# Mutating a nanobody against a phosphopantetheine attachment site

The target is a phosphopantetheine attachment site from Bacillaceae.

Target sequence: MESTKHKILSLLSSEHSGVFPIEQIQEHLTLFEIGFDSVRYMEFIVLVEEMLNIEYPDNLLDIDSSMTVREIISTVLTVDV

Starting nanobody, numbered sequentially along the chain: EVQLVESGGGLVQAGGSLRLSCAASGSTLSIYALRWYRQAPGKQRELVASIYKSGNTRYVDSVKGRFTISRDNAENTLYLQMNSLKPEDTAVYYCWDLYLRISGGHYWGQGTQVTVSS

Predicted starting complex, target first:
């Protein structure tokens, strides 16, 4: 089975909402560095919610340009109960 | 500045029904995701229902089978049909738009009061 972390990386990749192939998405990179803007971020949120059958809490949707892939993965894993 | 405007609330007896409406003043509601939240006195605002671009809907367990979220793209309006209302549904109800949340920050409307008497 595909891990939840791998599913998150896939959704951040060019296979779905992102710009780069999954193998180029390293955890230390920021969302800006992997080519995300507000539109791609919104698409990612929708995909995560539908894939994991979860609702992203409003208070966890704040994001800035320095947020890393690792932080995104951590946030999603915290919400996925 | 875009404002979410909720309406349709009121006082209703247990077992009754209400339909809430939500519109964005000066803009259109986005296609990505829309939600209804509610806040009872002294409690945190809680999610009630969501509708996605796909048309998929989701509900908190306490309202499943009683509430229906829907949208009308032609009228640019989000709805919450509330049936079989219970006193515990008493709250201020707020709509929410993912695009406005991400691009506009902290846009909560004034909400619409729903009061369910026993």
């Amino acid at each position: 089975m595909e891990s939840t972390k791998h599913k998150i990386l896939s959704l951040l990749s060019s296979e779905h909402s992102g710009v780069f192939p999954i193998e180029q998405i390293q955890e230390h990179l920021t969302l800006f560095e992997i080519g995300f803007d507000s539109v791609r971020y919104m698409e990612f949120i929708v995909l995560v919610e539908e894939m994991l059958n979860i609702e992203y809490p409003d208070n966890l949707l704040d994001i800035d340009s320095s947020m890393t892939v690792r932080e995104i993965i951590s946030t999603v894993l915290t919400v996925d109960v | 500045e875009v404002q979410l405007v909720e309406s349709g609330g009121g006082l209703v007896q247990a077992g009754g029904s209400l339909r809430l409406s939500c519109a964005a003043s000066g803009s259109t509601l986005s296609i990505y995701a829309l939600r209804w939240y509610r806040q009872a006195p002294g409690k945190q605002r809680e999610l009630v229902a969501s509708i996605y671009k796909s048309g998929n809907t989701r509900y908190v367990d306490s309202v499943k089978g009683r509430f229906t979220i829907s949208r009308d793209n032609a009228e640019n309006t989000l709805y919450l049909q509330m049936n079989s209302l219970k006193p515990e549904d008493t709250a201020v109800y707020y709509c929410w738009d993912l695009y406005l949340r991400i691009s506009g920050g902290h846009y909560w409307g004034q909400g619409t009061q729903v009061t369910v008497s026993s």

Every structure and binding outcome here is a prediction from computer modeling, not a measurement.

1. The first mutant is R101L, in the binder's CDR3 loop. Arg101 forms salt bridges with the target's Asp58 and Asp62, hydrogen-bonds to the Asp58 backbone and rests against Leu61. For the R101L variant, predicted affinity declines sharply, and the starting design remains the baseline. The model cannot place this mutant reliably on the target. A likely reason is that leucine offers this acidic patch neither a positive charge nor a side-chain hydrogen bond.

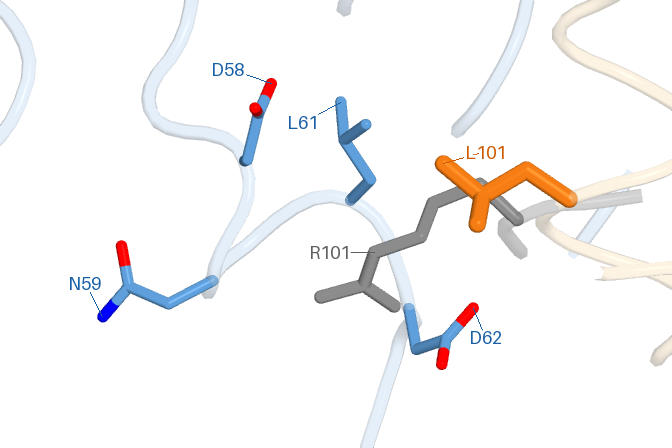
R101L beside the target's Asp58, Leu61 and Asp62, with the old side chain in gray, the new one in orange and target residues in blue. Throughout, dashed lines are the polar contacts of just the one model drawn; the description keeps to bonds found in a majority of the models.

2. R58S changes a CDR2 arginine that hydrogen-bonds to the target's Asn53, lies against Ile54 and forms a salt bridge with Glu55. Per the model, binding after R58S moves downward relative to the baseline, so the mutation is dropped. No dependable bound structure emerges. Serine is probably too short to reach the surface that arginine covers, though this mutant cannot separate the loss of size from the loss of charge.

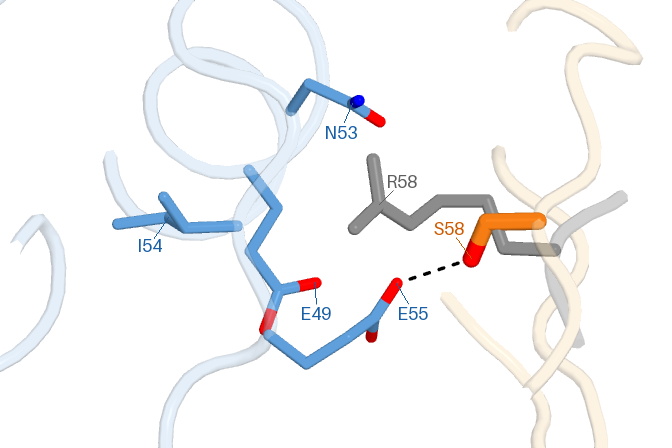
R58S with the target's Asn53, Ile54 and Glu55.

3. Y52K replaces a CDR2 tyrosine that hydrogen-bonds to the target's Glu49 and Glu55 and touches Glu50. Within the binder, this change increases predicted affinity for the target, and the mutant becomes the baseline. Lys52 forms salt bridges with Glu49 and Glu55. The binder's Arg35 and Ser50 also settle against Glu55, while its Asn56 loses a hydrogen bond to Glu50. A cluster of glutamates plausibly favors a positive amine over a neutral hydroxyl.

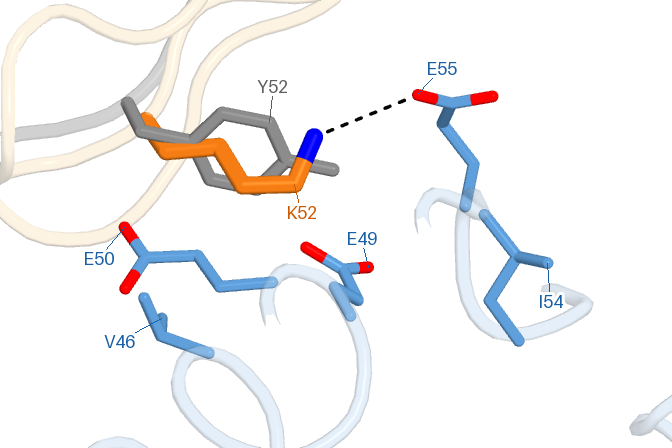
Y52K among the target's Glu49, Glu50 and Glu55.

4. L98F enlarges a CDR3 leucine that nestles against the target's Met42, Ile45 and Leu61. For this variant, computed affinity declines, and leucine stays. Phe98 keeps those partners and also reaches the target's Val46, so the contacts alone do not explain the result. Perhaps a flat, rigid ring fits this hydrophobic surface less comfortably than a branched chain does.

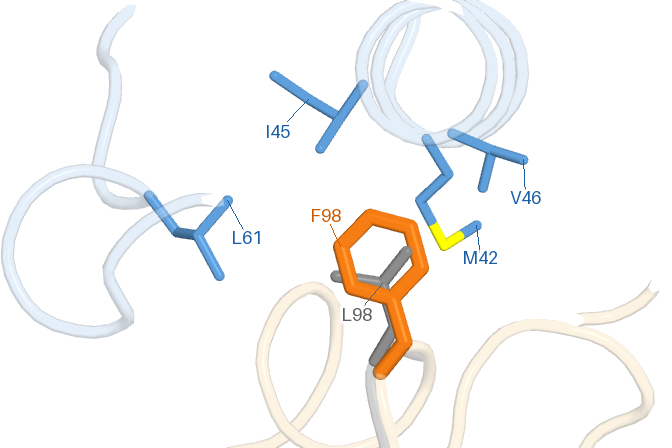
L98F with the target's Met42, Ile45, Val46 and Leu61.

5. R58P returns to the binder's Arg58, which hydrogen-bonds to the target's Asn53 and pairs with Glu55. Modeled binding moves neither up nor down to any clear degree, and the baseline keeps arginine. Pro58 simply rests against Glu55. Elsewhere a few packing contacts fade, but the binder's Arg35 gains a salt bridge to Glu55 and its Lys52 bonds to the backbone of target Ile54. These adjustments may make up for the missing arginine, whose charge appears dispensable with proline here, even though serine is a poor substitute.

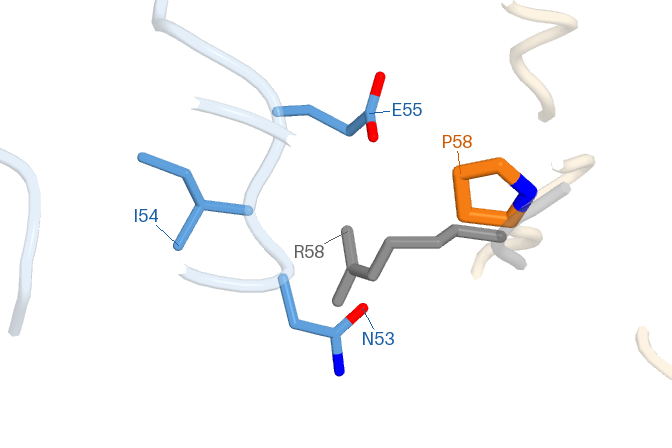
R58P next to the target's Asn53, Ile54 and Glu55.

6. K53F swaps out a CDR2 lysine that forms a salt bridge with the target's Glu43. The change increases the binder's predicted affinity and joins Y52K in the baseline. Phe53 now lies against the target's Val46, as does the binder's Tyr32. Hydrogen bonds involving the backbone link binder Lys52 to target Ile54 and binder Ser54 to target Glu50. In exchange, binder Arg58 loses a hydrogen bond to Asn53, and binder Leu98 leaves Leu61. Covering a hydrophobic valine may be worth more than a salt bridge that has to compete with water.

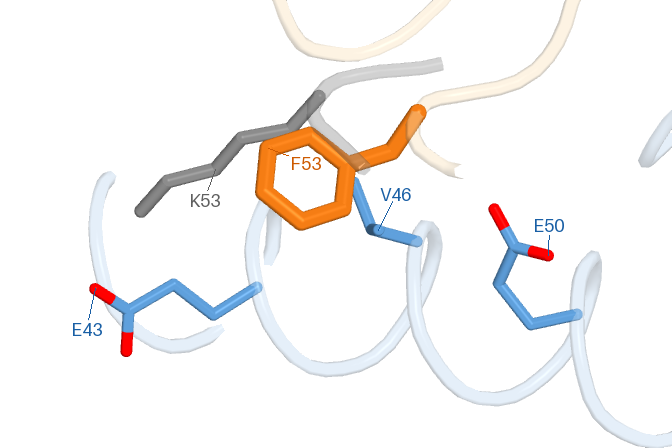
K53F with the target's Glu43, Val46 and Glu50.

7. A33L lengthens a CDR1 alanine that only grazes the target's Glu49. For the A33L variant, predicted affinity falls, so alanine is retained. Leu33 makes no more than glancing contact with the target's Val46 and Glu49. Nearby CDR2 residues gain polar contacts, but the binder's Tyr32 comes away from Val46, and its Arg35 and Ser50 sit less snugly against Glu55. The extra bulk seems to disturb its neighbors without finding a useful surface of its own.

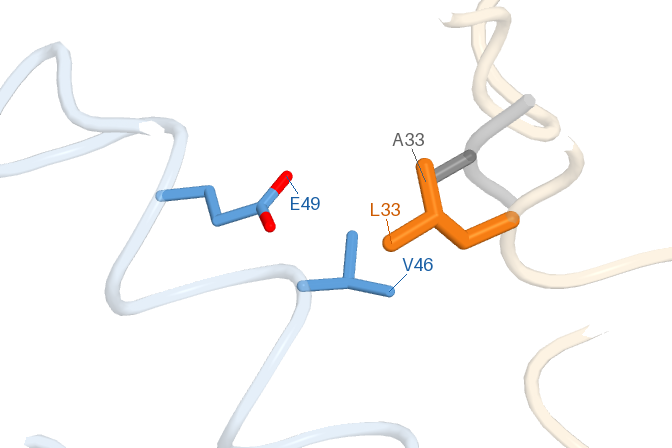
A33L near the target's Val46 and Glu49.

8. Y99R puts a positive charge in place of a CDR3 tyrosine that leans on the target's Met42. Per the model, binding stays about level with the baseline, and the mutation is not carried forward. Arg99 leans on the same methionine, with no other contacts changing. Arginine's long side chain can apparently stand in for the ring, suggesting that this position need not be aromatic.

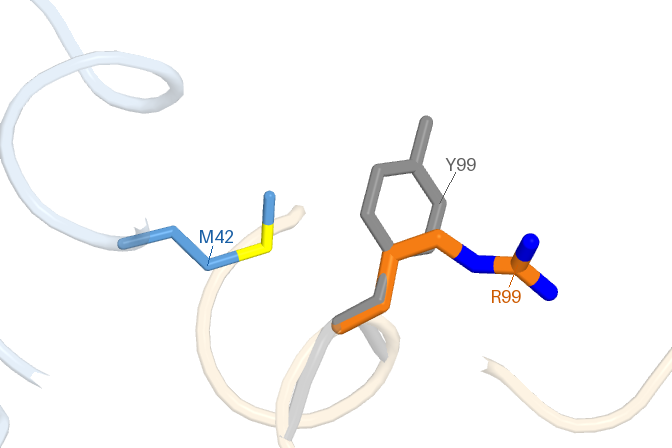
Y99R beside the target's Met42.

9. L98F is now made on the baseline that includes Phe53, where the binder's Leu98 touches the target's Met42 and Ile45. The change greatly decreases predicted affinity and is discarded. Phe98 again reaches the target's Val46, but the binder's Phe53 loses its hold on that residue. Binder Lys52 also loses its bond to the Ile54 backbone, and binder Ile102 parts from Tyr41. The phenylalanines may be competing for the same valine, which would explain why the penalty is larger on this baseline.

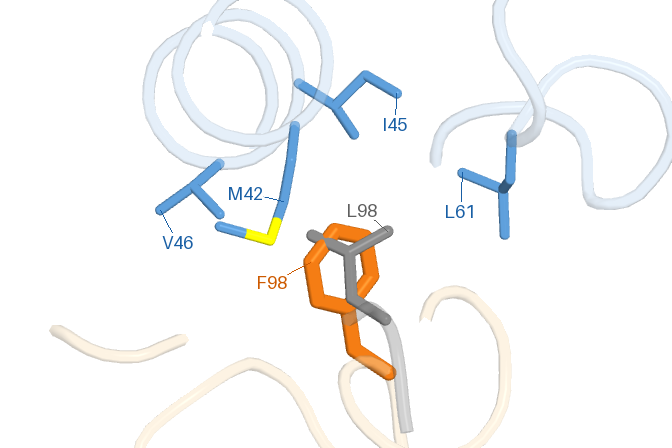
L98F on the Phe53 baseline, with the target's Met42, Ile45, Val46 and Leu61.

10. R35L alters a CDR1 arginine that forms a salt bridge with the target's Glu49, lies along Glu55 and hydrogen-bonds to the Tyr56 backbone. For this variant, computed affinity drops steeply, and Arg35 stays. The mutant has no reliable modeled position on the target. Leucine can replace neither the charge nor the hydrogen bond, and it would probably leave acidic groups poorly compensated within the interface.

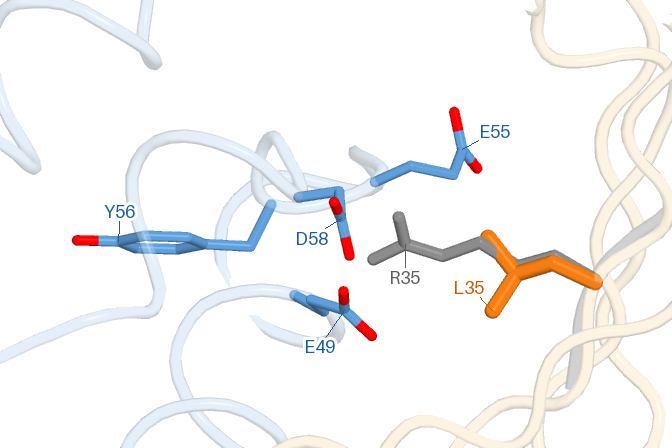
R35L laid onto the baseline's pose, with the target's Glu49, Glu55 and Tyr56.

11. Y99D places a short, acidic side chain where the binder's Tyr99 meets the target's Met42. Modeled binding moves far below the baseline, which keeps its tyrosine. The model finds no convincing arrangement for the complex. Since both tyrosine and arginine are tolerated, aspartate may be too short to cover the methionine, or its negative charge may be unwelcome on an already acidic target.

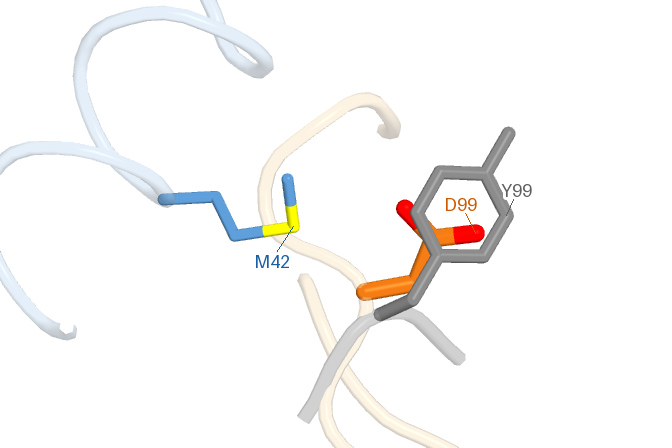
Y99D laid onto the baseline's pose, with the target's Met42.

12. S50A removes the hydroxyl from a CDR2 serine that both touches and hydrogen-bonds to the target's Glu55. Within the binder, the change decreases predicted affinity, so serine remains. Ala50 still touches Glu55, but the hydrogen bond is gone. With no other contacts shifting, that bond is the likeliest source of the difference.

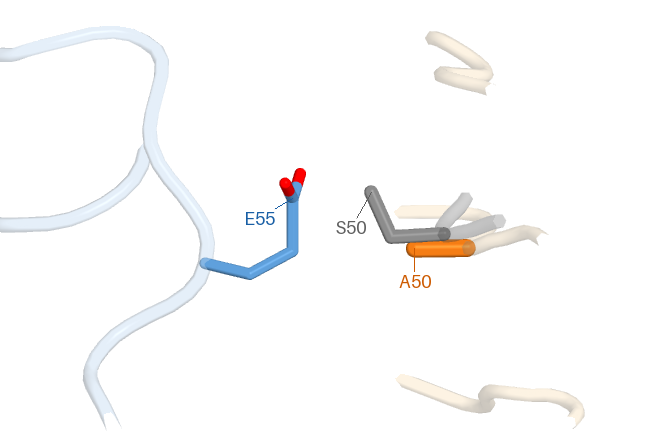
S50A beside the target's Glu55.

13. R101Q puts a neutral, polar residue in place of the binder's Arg101, which pairs with the target's Asp58 and Asp62 and rests against Leu61. For the R101Q variant, predicted affinity declines sharply, and the baseline is unchanged. Gln101 keeps the hydrogen bond to the Asp58 backbone and the contact with Leu61, but the salt bridges vanish. The binder's Trp96 also trades its hydrogen bond to Asp58 for simple packing. Taken with R101L, this points to positive charge as the main requirement here.

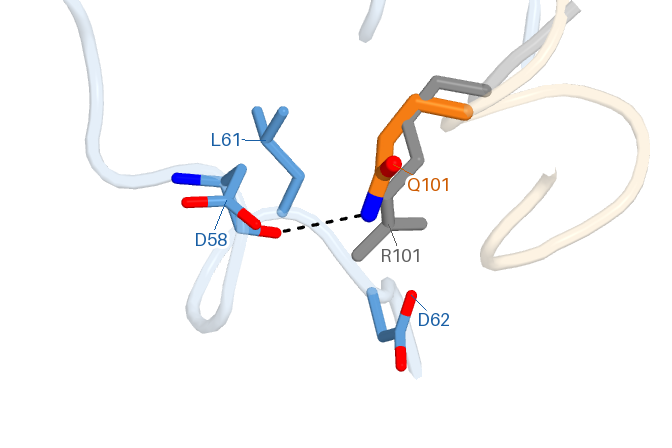
R101Q with the target's Asp58, Leu61 and Asp62.

14. I102Y introduces an aromatic ring where a CDR3 isoleucine sits against the target's Tyr41 and Met42. Per the model, binding moves steeply downward, and isoleucine is kept. Tyr102 touches the same residues, so the contacts offer no clear explanation. The longer, more polar side chain might simply fit the space less well.

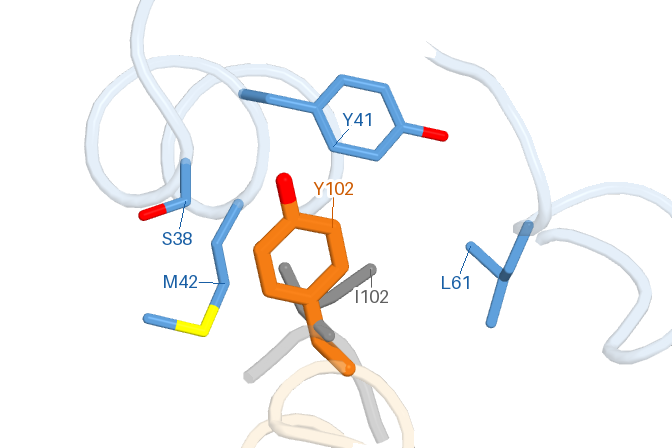
I102Y near the target's Ser38, Tyr41, Met42 and Leu61.

15. S50G removes the whole side chain of the binder's Ser50, a hydrogen-bonding and packing partner of the target's Glu55. The change greatly decreases computed affinity and is not adopted. Gly50 hardly reaches Glu55. The binder's Arg58 gains contact with target Ile54, but its Ser54 loses a backbone hydrogen bond to target Glu50. Glycine gives up the packing that alanine preserves and may also loosen the strand, which could account for its larger cost.

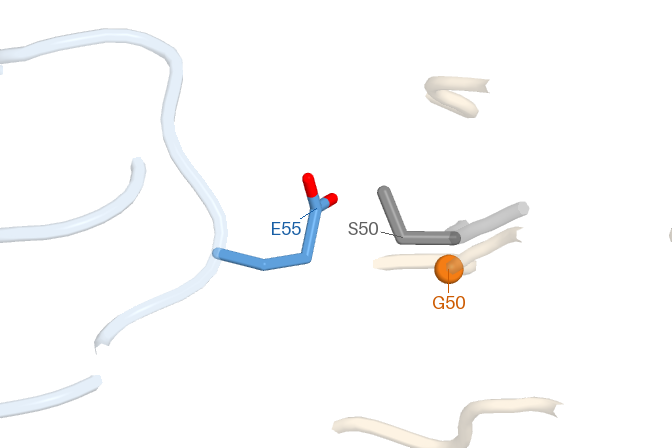
S50G next to the target's Glu55.

16. I102A trims the binder's Ile102, which contacts the target's Tyr41 and Met42, down to a methyl group. For this variant, predicted affinity falls a long way, and Ile102 stays. Ala102 merely brushes the target's Ser38 and Met42, probably leaving hydrophobic surface uncovered. With tyrosine also disfavored, the position seems to need something close to isoleucine in size and shape.

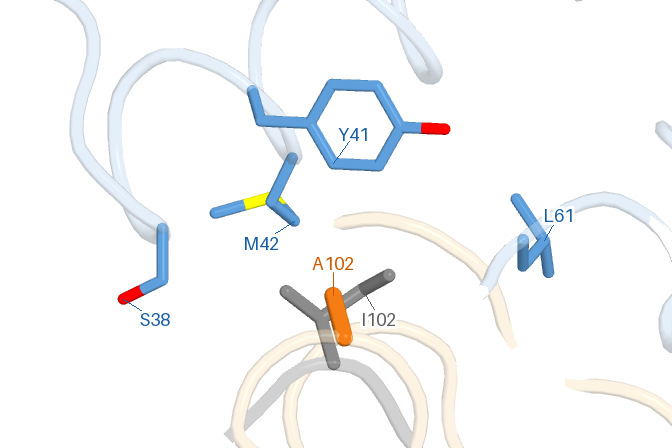
I102A with the target's Ser38, Tyr41, Met42 and Leu61.

17. L98P puts proline where the binder's Leu98 meets the target's Met42 and Ile45. Relative to the baseline, modeled binding moves sharply downward, so leucine remains. No trustworthy bound structure is available for this mutant. Proline has less reach than leucine and restricts the backbone, so it may both weaken the hydrophobic contact and reshape CDR3.

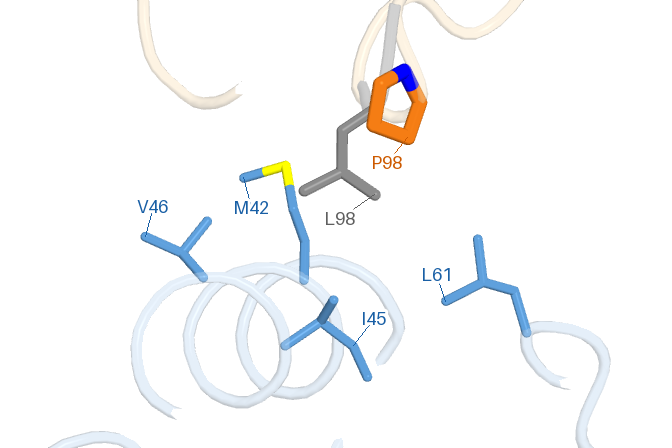
L98P laid onto the baseline's pose, with the target's Met42, Ile45, Val46 and Leu61.

18. S103I changes a CDR3 serine that has no lasting contact with the target. Within the binder, the mutation increases predicted affinity, and it is carried into the baseline. Ile103 settles against the target's Ser38, Val39 and Met42, with no contacts lost elsewhere. The gain probably comes from extending the hydrophobic interface along the target's helix from a previously idle position.

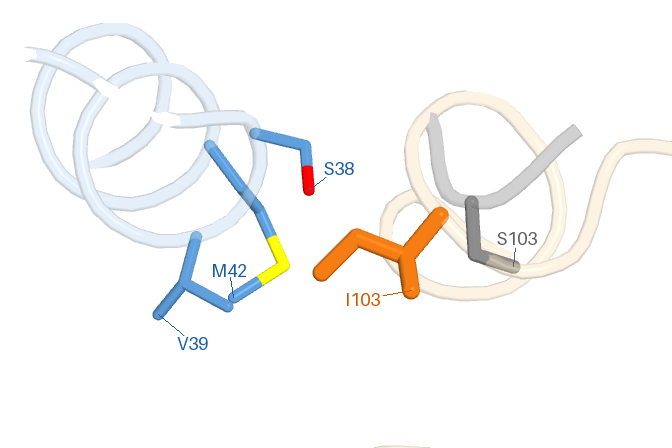
S103I with the target's Ser38, Val39 and Met42.

The best design overall combines Y52K, K53F and S103I. It is predicted to bind far better than the starting nanobody, and its interface is modeled with confidence.

Final sequence: EVQLVESGGGLVQAGGSLRLSCAASGSTLSIYALRWYRQAPGKQRELVASIKFSGNTRYVDSVKGRFTISRDNAENTLYLQMNSLKPEDTAVYYCWDLYLRIIGGHYWGQGTQVTVSS

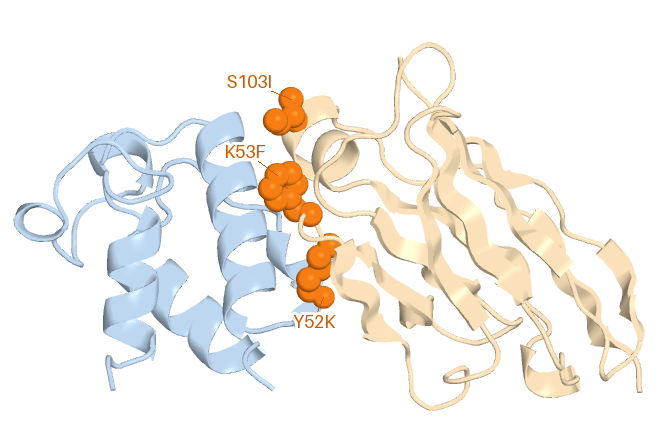
The whole final complex, with the target in pale blue, the binder in pale orange and the side chains from Y52K, K53F and S103I as orange spheres.

So what does this target want from a binder? Against its acidic patches, the predictions favor positive charges and hydrogen-bond donors. The binder's Arg101 serves the target's Asp58 and Asp62, with binder Trp96 alongside, though that tryptophan is untested. The binder's Arg35, Lys52 and Ser50 hydroxyl serve the target's Glu49 and Glu55. Not every salt bridge is needed: proline can replace the binder's Arg58, although serine cannot, and phenylalanine outdoes lysine at binder position 53.

Along the target's helix from Ser38 to Val46, the predictions favor well-fitted hydrophobic side chains on the binder. That means phenylalanine at 53, leucine at 98, and isoleucine at 102 and 103. Position 99 accepts either tyrosine or arginine, both large enough to cover the target's Met42.

The mutations to avoid, by these predictions, are those that neutralize the binder's Arg35 or Arg101, strip the hydroxyl from 50, or put aspartate at 99. Extra bulk at 33, aromatic rings at 98 or 102, proline at 98 and alanine at 102 are also disfavored. Added hydrophobic bulk appears to pay where it covers unused target surface, and to cost where the existing side chain already fits.